The site on the signal recognition particle 19 kDa protein from Archaea presented a surface crowded with arginines and lysines, spread over helices, strands and loops. Such side chains are long, flexible and readily solvated, so a binder has to offer them partners worth giving up water for.

Target sequence: MKRDSRIVLYPEYFDRNLSRKEGRRTPLKLSVPSPDARALFDAAGALGLDPILENERHYPKTWYMRRGRVLVEKKGSKCSIIRMVAEELKRRTPSG

Starting sequence of the 84-residue minibinder: QQQQQQEEEELDEEEHERQERFEFEFNLMIDKLVRIIARRFNLSSKDRDELEEIVDKIFDQMYDDFENNPELFKAFKQRVDALQ

In silico complex, binder last:
């Protein structure tokens, strides 16, 4: 494990409207509708993960499949971080 | 040194891509197992959502074992495929 490594979180991981084949990595009960990268950034910040928001990345061949991304400190396994962020994101979402 | 730092950054990118591929397959397996069970037992959508949460938690505990033991994950995938 590299001490300065960050991991990448995409809004699609947390999106209740996507299948896992389309990128969702959380169970529907922990997913929110159409999250954006800013919401992830705010949730990760509240968890102390020192997030970096990359909201306007242009990759000509892949830009249509991205809604921004957030880089966070790897303070545990990626699975556990995804779960923690999902729980915080759901707490901050009014309808869920 | 600069060469050592650049090599470390290249390894981080390769590891990130390998992790993304594994996590994609790992999550597809969750979806497949939930679908197989839900169909076989004619679960309601509510019961299916509860099943997904249970399977997801079980898979979370197996994540490191599957990532670090590709043959174990391959054998597990074969057993799930045999259930269809």
């Amino acid at each position: 494990m590299k001490r300065d490594s960050r991991i990448v979180l995409y809004p699609e991981y947390f999106d209740r409207n996507l299948s896992r084949k389309e990128g969702r990595r959380t169970p529907l009960k922990l997913s929110v509708p159409s999250p954006d990268a800013r919401a992830l950034f705010d949730a990760a910040g509240a968890l102390g993960l020192d997030p970096i928001l990359e909201n306007e990345r242009h990759y000509p061949k892949t830009w249509y499949m991205r809604r921004g991304r957030v880089l966070v400190e790897k303070k545990g396994s990626k699975c556990s971080i995804i779960r923690m962020v999902a729980e915080e994101l759901k707490r901050r979402t009014p309808s869920g | 040194q600069q060469q050592q730092q650049q090599e470390e950054e290249e390894l981080d990118e390769e590891e990130h891509e390998r992790q993304e591929r594994f996590e994609f397959e790992f999550n597809l397996m969750i979806d497949k197992l939930v679908r197989i069970i839900a169909r076989r037992f004619n679960l309601s959508s509510k019961d299916r959502d509860e099943l997904e949460e249970i399977v997801d938690k079980i898979f979370d505990q197996m994540y490191d074992d599957f990532e670090n033991n590709p043959e174990l994950f391959k054998a597990f995938k074969q057993r799930v495929d045999a259930l269809q």

All structures and binding effects below were model predictions, and experiments might show otherwise. Each variant was made from the baseline, the best design up to that point, and compared with it.

## Variant 1: position 23

The sequence containing E to K at position 23 was predicted to bind the target far more loosely. Binder E23, in helix 1, had formed salt bridges with target R25 and K78, whereas the lysine variant could not be placed reliably on the target. A positive charge between those cations probably replaced attraction with repulsion. The edit was discarded.

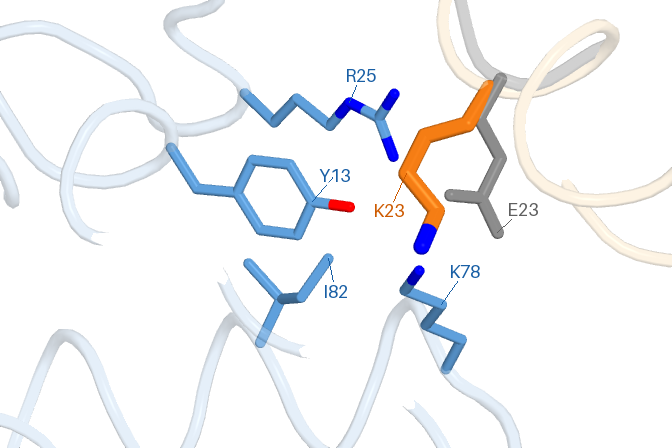
E to K at position 23, overlaid on the earlier design's pose near target Y13, R25, K78 and I82, with the old side chain gray, the new one orange and target residues blue. Throughout, dashed lines are the polar contacts of just the one model drawn; the text goes by what most predictions agree on, which may be fewer bonds.

## Variant 2: position 64

All told, the variant with D to N at position 64 was predicted to bind more strongly. The edit removed a charge from binder helix 2, but neither side chain touched the target consistently, so the contacts did not explain the gain. This variant became the baseline.

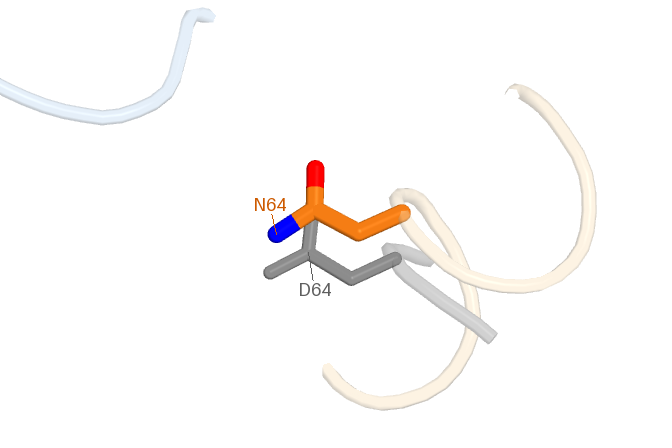
D to N at position 64, with no target residue close enough to be drawn.

## Variant 3: positions 13, 20 and 28

With E to G at position 13, E to D at position 20 and L to Y at position 28, binding was expected to be much weaker than the baseline's. In helix 1, binder E20 had hydrogen-bonded to target Y13 and paired with R25 and K78, binder L28 had rested against target K21, and binder E13 had lacked a steady partner. No dependable complex emerged for the variant. Glycine can destabilize a helix and tyrosine needs more room than leucine, but no single edit could be blamed. None was kept.

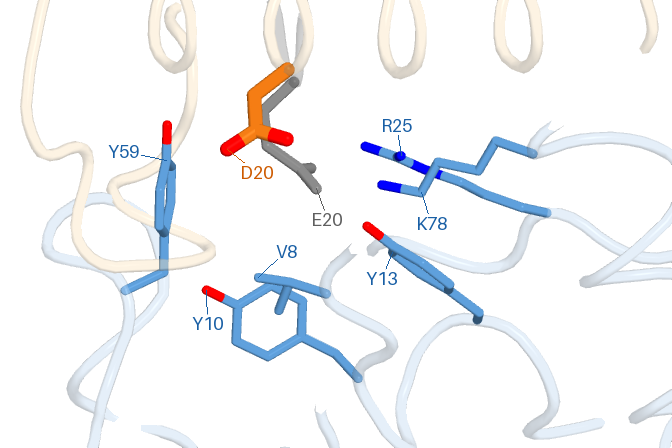
E to D at position 20, overlaid on the earlier design's pose near target Y10, Y13, R25 and K78.

## Variant 4: positions 27 and 57

Modeling suggested that, upon changing N to W at position 27 and K to W at position 57, the binder lost much of its affinity. Binder N27 had hydrogen-bonded to target R20 and lain against R25, while binder K57, in helix 2, had only grazed target R83. The variant's binding mode was uncertain. An indole may have been too bulky between the arginines at position 27, although the other tryptophan could also have contributed. Both edits were dropped.

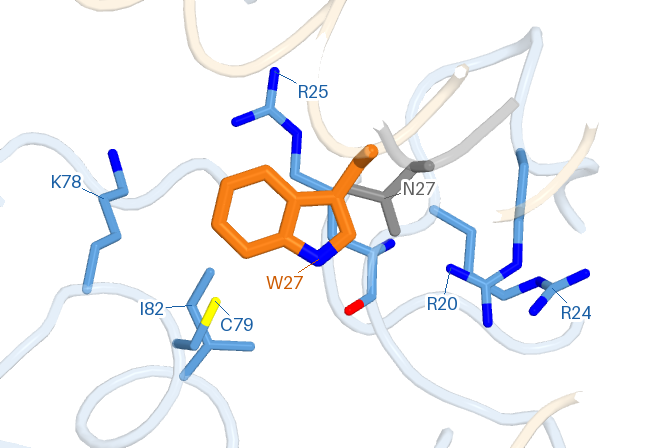
N to W at position 27, with target R20, R24, R25 and K78.

## Variant 5: position 30

The sequence containing I to Q at position 30 was predicted to bind far more loosely. Binder I30, in helix 1, had lain against target R20, and with glutamine no trustworthy placement was found. Isoleucine plausibly gave the arginine a nonpolar support, or helped hold the binder's helices together, in a way an amide could not. The baseline kept I30.

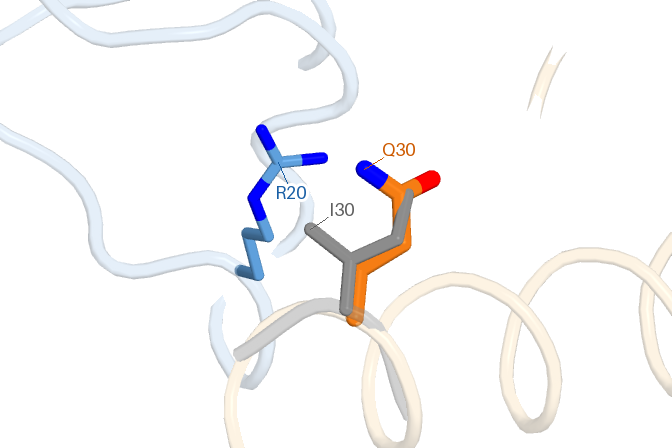
I to Q at position 30, overlaid on the earlier design's pose beside target R20.

## Variant 6: position 31

Overall, the variant with D to Q at position 31 was predicted to bind no differently. Binder D31, in helix 1, had touched target R20. Glutamine preserved that contact and added hydrogen bonds to the backbone of target R20 and K21. These may only have repaid the cost of desolvating the amide and removing a negative charge. The edit was not adopted.

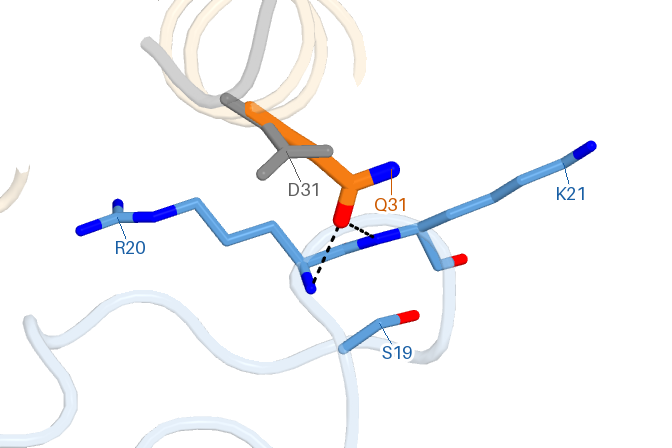
D to Q at position 31, with target S19, R20 and K21.

## Variant 7: positions 27 and 50

For N to S at position 27 together with E to D at position 50, binding was expected to be stronger than the baseline's. Binder S27 kept the asparagine's hydrogen bond to target R20 and added one to the backbone of target R24, with less side-chain packing against R20 and R25. In helix 2, binder D50 paired with target K29 just as E50 had. A small hydroxyl fitting close to the target backbone was a plausible source of the gain, but the edits were not separated. Both were carried forward.

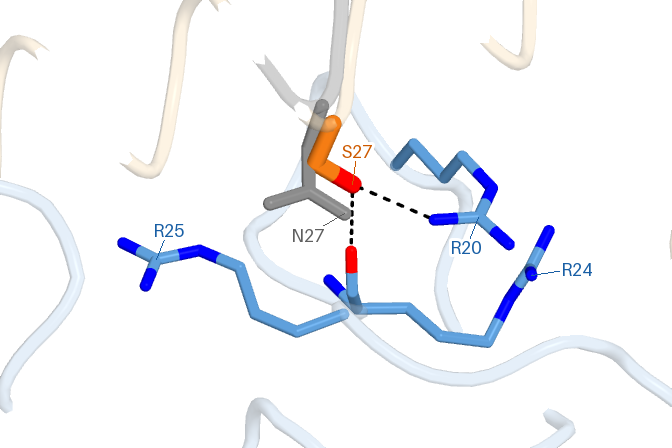
N to S at position 27, with target R20, R24 and R25.

## Variant 8: positions 5, 52 and 53

Modeling suggested that the binder lost affinity upon changing Q to E at position 5, E to D at position 52 and E to L at position 53. Position 5 had no steady partner in either form. In helix 2, binder E52 had paired with both target R20 and R24, whereas D52 lost R24 while still contacting P27 and the L28 backbone. Binder L53 exchanged a salt bridge with target K29 for nonpolar contact with P27 and L30. Either lost charge pair might have mattered, and the baseline stood.

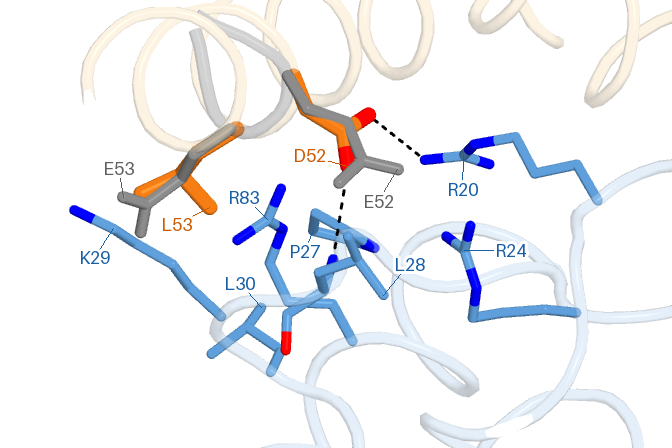
E to D at position 52 and E to L at position 53, with target R20, R24, P27, K29 and L30.

## Variant 9: positions 23, 49 and 50

The sequence containing E to T at position 23, D to E at position 49 and D to S at position 50 was predicted to bind about as tightly as before. Binder T23 gave up the salt bridges with target R25 and K78 but still touched R25. Binder E49 reached a new charged partner, target R16, and binder S50 held target K29 by a hydrogen bond instead of a salt bridge. Binder E53 also lost its pairing with K29, while binder E8 gained one with target R3. Gains and losses may have cancelled, and the edits were set aside.

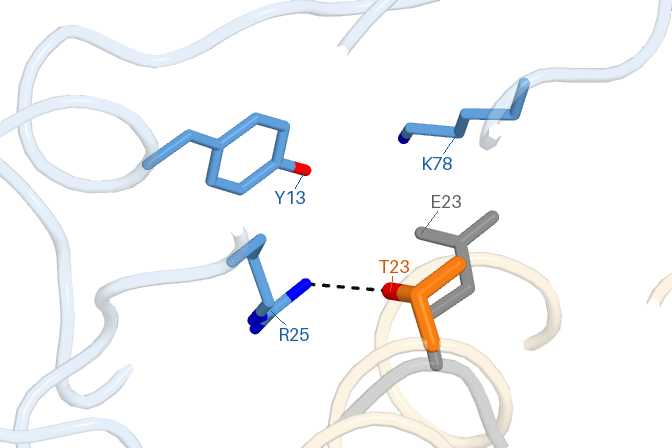
E to T at position 23, with target Y13, R25 and K78.

## Variant 10: position 53

On balance, the variant with only E to L at position 53 was predicted to bind no differently. Binder L53 replaced the salt bridge to target K29 with packing against P27, K29 and L30, apparently an even trade. This pointed suspicion in variant 8 toward the other edits, particularly that at position 52. The baseline retained E53.

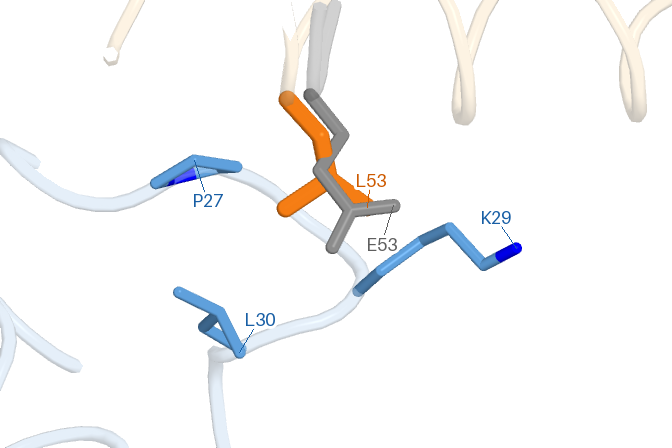
E to L at position 53, with target P27, K29 and L30.

## Variant 11: position 63

For Y to E at position 63, binding was expected to be on par with the baseline's. Binder Y63, in helix 2, had leaned on target C79, which glutamate scarcely reached. Elsewhere, binder E53 gained contact with target P27 and binder H16 lost contact with target Y10. The aromatic ring seemed dispensable in this background, but the edit offered no advantage and was not kept.

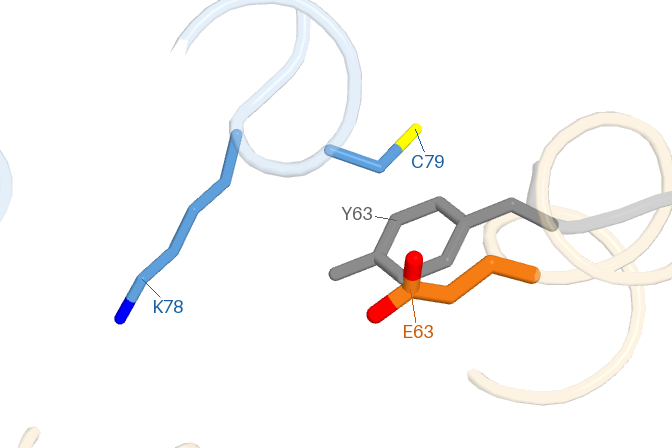
Y to E at position 63, with target K78 and C79.

## Variant 12: positions 20, 52 and 60

Modeling suggested a large loss of affinity upon changing E to Q at position 20, E to L at position 52 and D to Q at position 60. Binder E20 had paired with target R25 and K78, binder E52 with target R20 and R24, and binder D60 with target R83. With all three neutralized, the complex could not be modeled with confidence. The combined loss of charge complementarity was the likely cause, though each position's share was unknown. The edits were rejected.

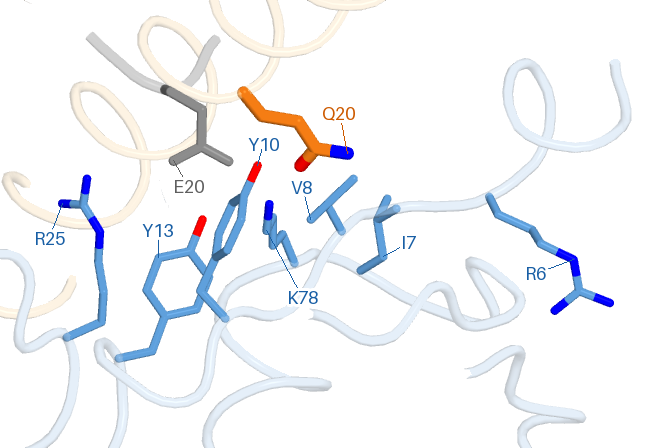
E to Q at position 20, with target Y10, Y13, R25 and K78.

## Variant 13: positions 20, 23 and 24

The sequence containing E to D at position 20, E to T at position 23 and F to H at position 24 was predicted to bind more tightly. Binder D20 lost target K78, kept its bonds to Y13 and R25, and added a hydrogen bond to R25 through its own backbone. Binder T23 traded its salt bridges for a hydrogen bond to target R25. Where binder F24 had simply rested on target K21, H24 hydrogen-bonded to the backbone of R20 and K21 and lay against R25. Binder E13 also gained a salt bridge with target R69.

The smaller, polar side chains may have let helix 1 settle closer around target R25, although no edit could be credited alone. Aspartate at position 20, also present in variant 3, was evidently acceptable in this company. All three edits entered the baseline.

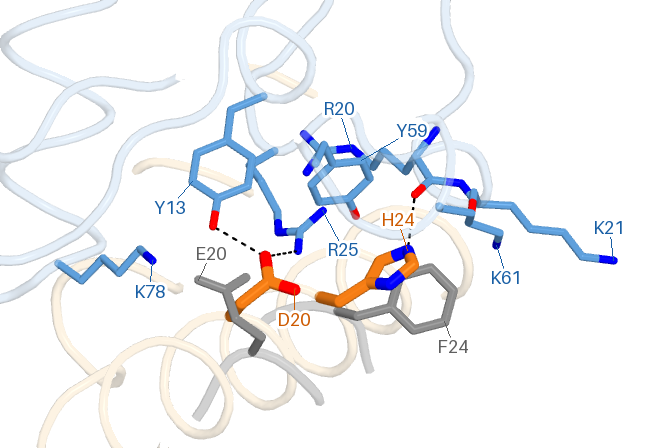
E to D at position 20 and F to H at position 24, with target Y13, R20, K21, R25 and K78.

## Variant 14: positions 19 and 57

Taken together, Q to M at position 19 and K to D at position 57 were predicted to make binding much weaker. Binder M19 pressed against target I7, K74 and K78, which glutamine had only brushed, and binder D57 lost the lysine's contact with target R83. Backbone-mediated hydrogen bonds from binder H16, D20 and H24 to the target also disappeared. Methionine may have displaced helix 1, or aspartate may have unsettled the already acidic helix 2. Neither edit was retained.

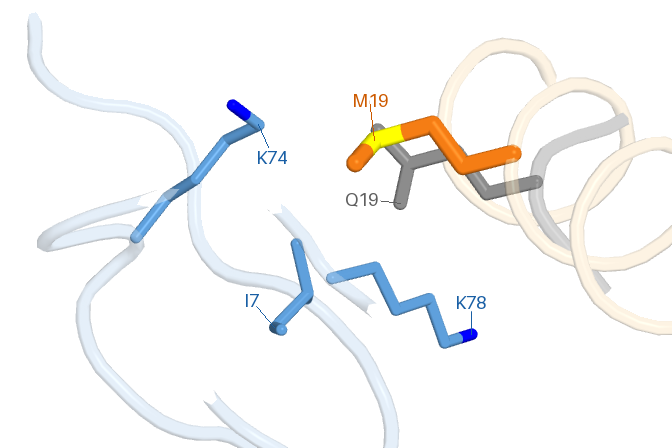
Q to M at position 19, with target I7, K74 and K78.

## Variant 15: position 52

For E to D at position 52 alone, binding was expected to be weaker than the baseline's. Binder D52 still paired with target R20 and touched P27, but lost the salt bridge to R24 and the hydrogen bond to the L28 backbone. New contacts between binder D60 and target S80 did not compensate. As in variant 8, aspartate appeared a methylene too short to span both arginines, and E52 stayed.

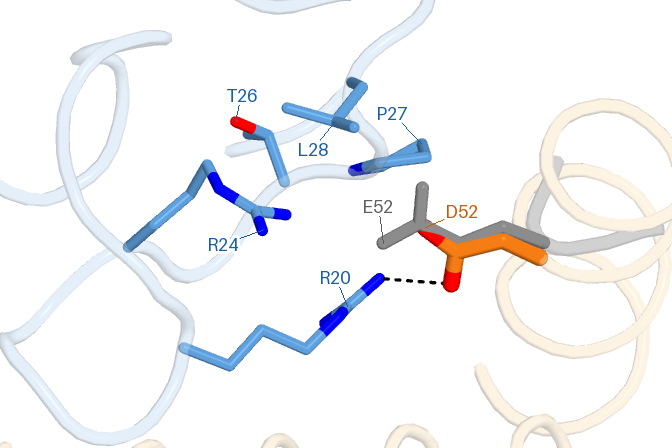
E to D at position 52, with target R20, R24, P27 and L28.

## Variant 16: position 60

Modeling suggested that, upon changing D to E at position 60, the binder gained affinity. Binder E60 preserved the salt bridge with target R83 and the contact with C79, and added packing against S80 and R83. The extra methylene probably let it lie along this target helix without giving up its charge pair. The variant became the baseline.

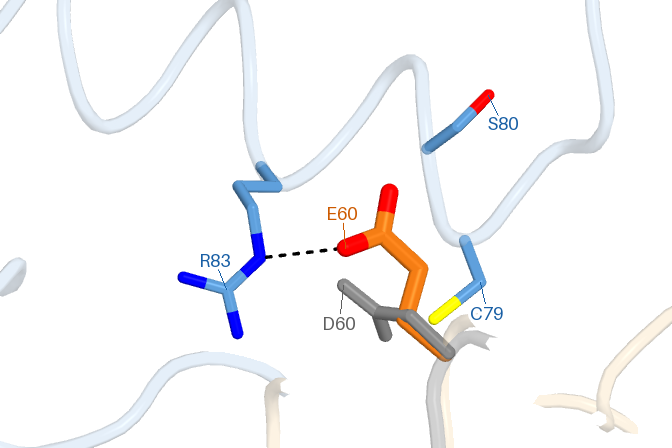
D to E at position 60, with target C79, S80 and R83.

## Variant 17: positions 27, 52 and 63

The sequence containing S to A at position 27, E to D at position 52 and Y to E at position 63 was predicted to bind far more loosely. Binder A27 touched target R20 and R25 but lacked serine's hydrogen bonds to R20 and the R24 backbone. Binder D52 again lost target R24. Binder E63 formed hydrogen bonds to target S77 and the backbone of K78 and C79, where tyrosine had only packed. Since the edit at position 52 had been unfavorable alone and that at position 63 neutral, losing the hydroxyl may have deepened the loss, although this was not isolated. The edits were discarded.

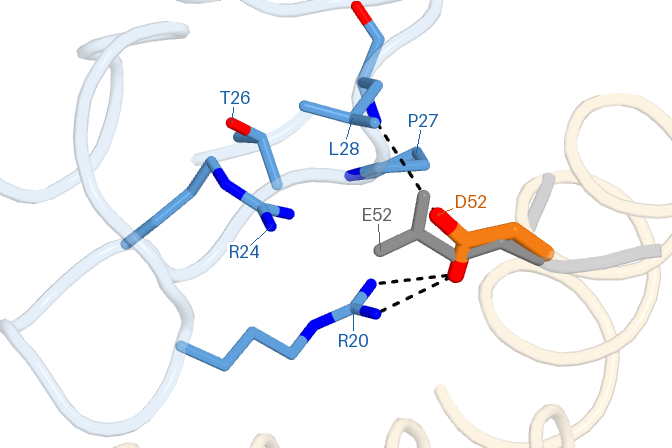
E to D at position 52, with target R20, R24, P27 and L28.

## The best design and the target's preferences

Variant 16 was the best design overall, with a confidently modeled interface and predicted binding far stronger than the starting design's. It carried D20, T23, H24, S27, D50, E60 and N64.

Final sequence: QQQQQQEEEELDEEEHERQDRFTHEFSLMIDKLVRIIARRFNLSSKDRDDLEEIVDKIFEQMYNDFENNPELFKAFKQRVDALQ

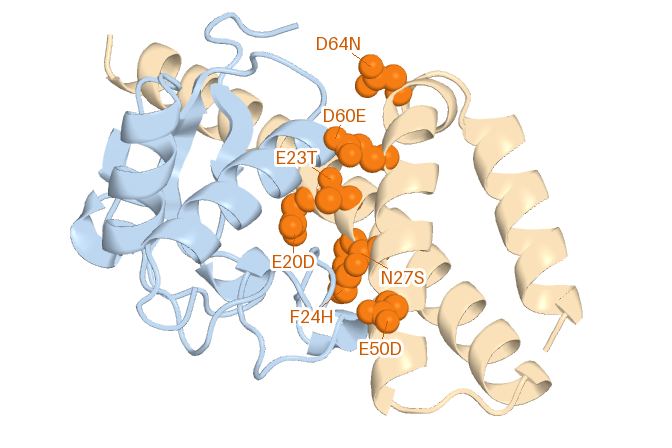
The whole final complex, with the target pale blue, the binder pale orange and side chains differing from the start shown as orange spheres.

On helix 2, the predictions favored carboxylates with the right reach: glutamate at binder position 52 to span target R20 and R24, and glutamate at position 60 to pair with and lie against target R83. Binder D56 also paired with target R20 and R83, but was never varied. Binder positions 31, 53 and 63 each tolerated a change in chemistry.

On helix 1, they favored compact polar residues around target R20, R24 and R25: aspartate at binder position 20, threonine at 23, histidine at 24 and serine at 27, each adopted alongside other edits. Position 30 favored nonpolar isoleucine over glutamine.

The clearest things to avoid, by these predictions, were lysine at binder position 23, glutamine at 30, aspartate at 52 and the removal of several interfacial acids at once. Tryptophan or alanine at 27, methionine at 19 and replacement of binder K57 were also suspect, although they were seen only in combinations.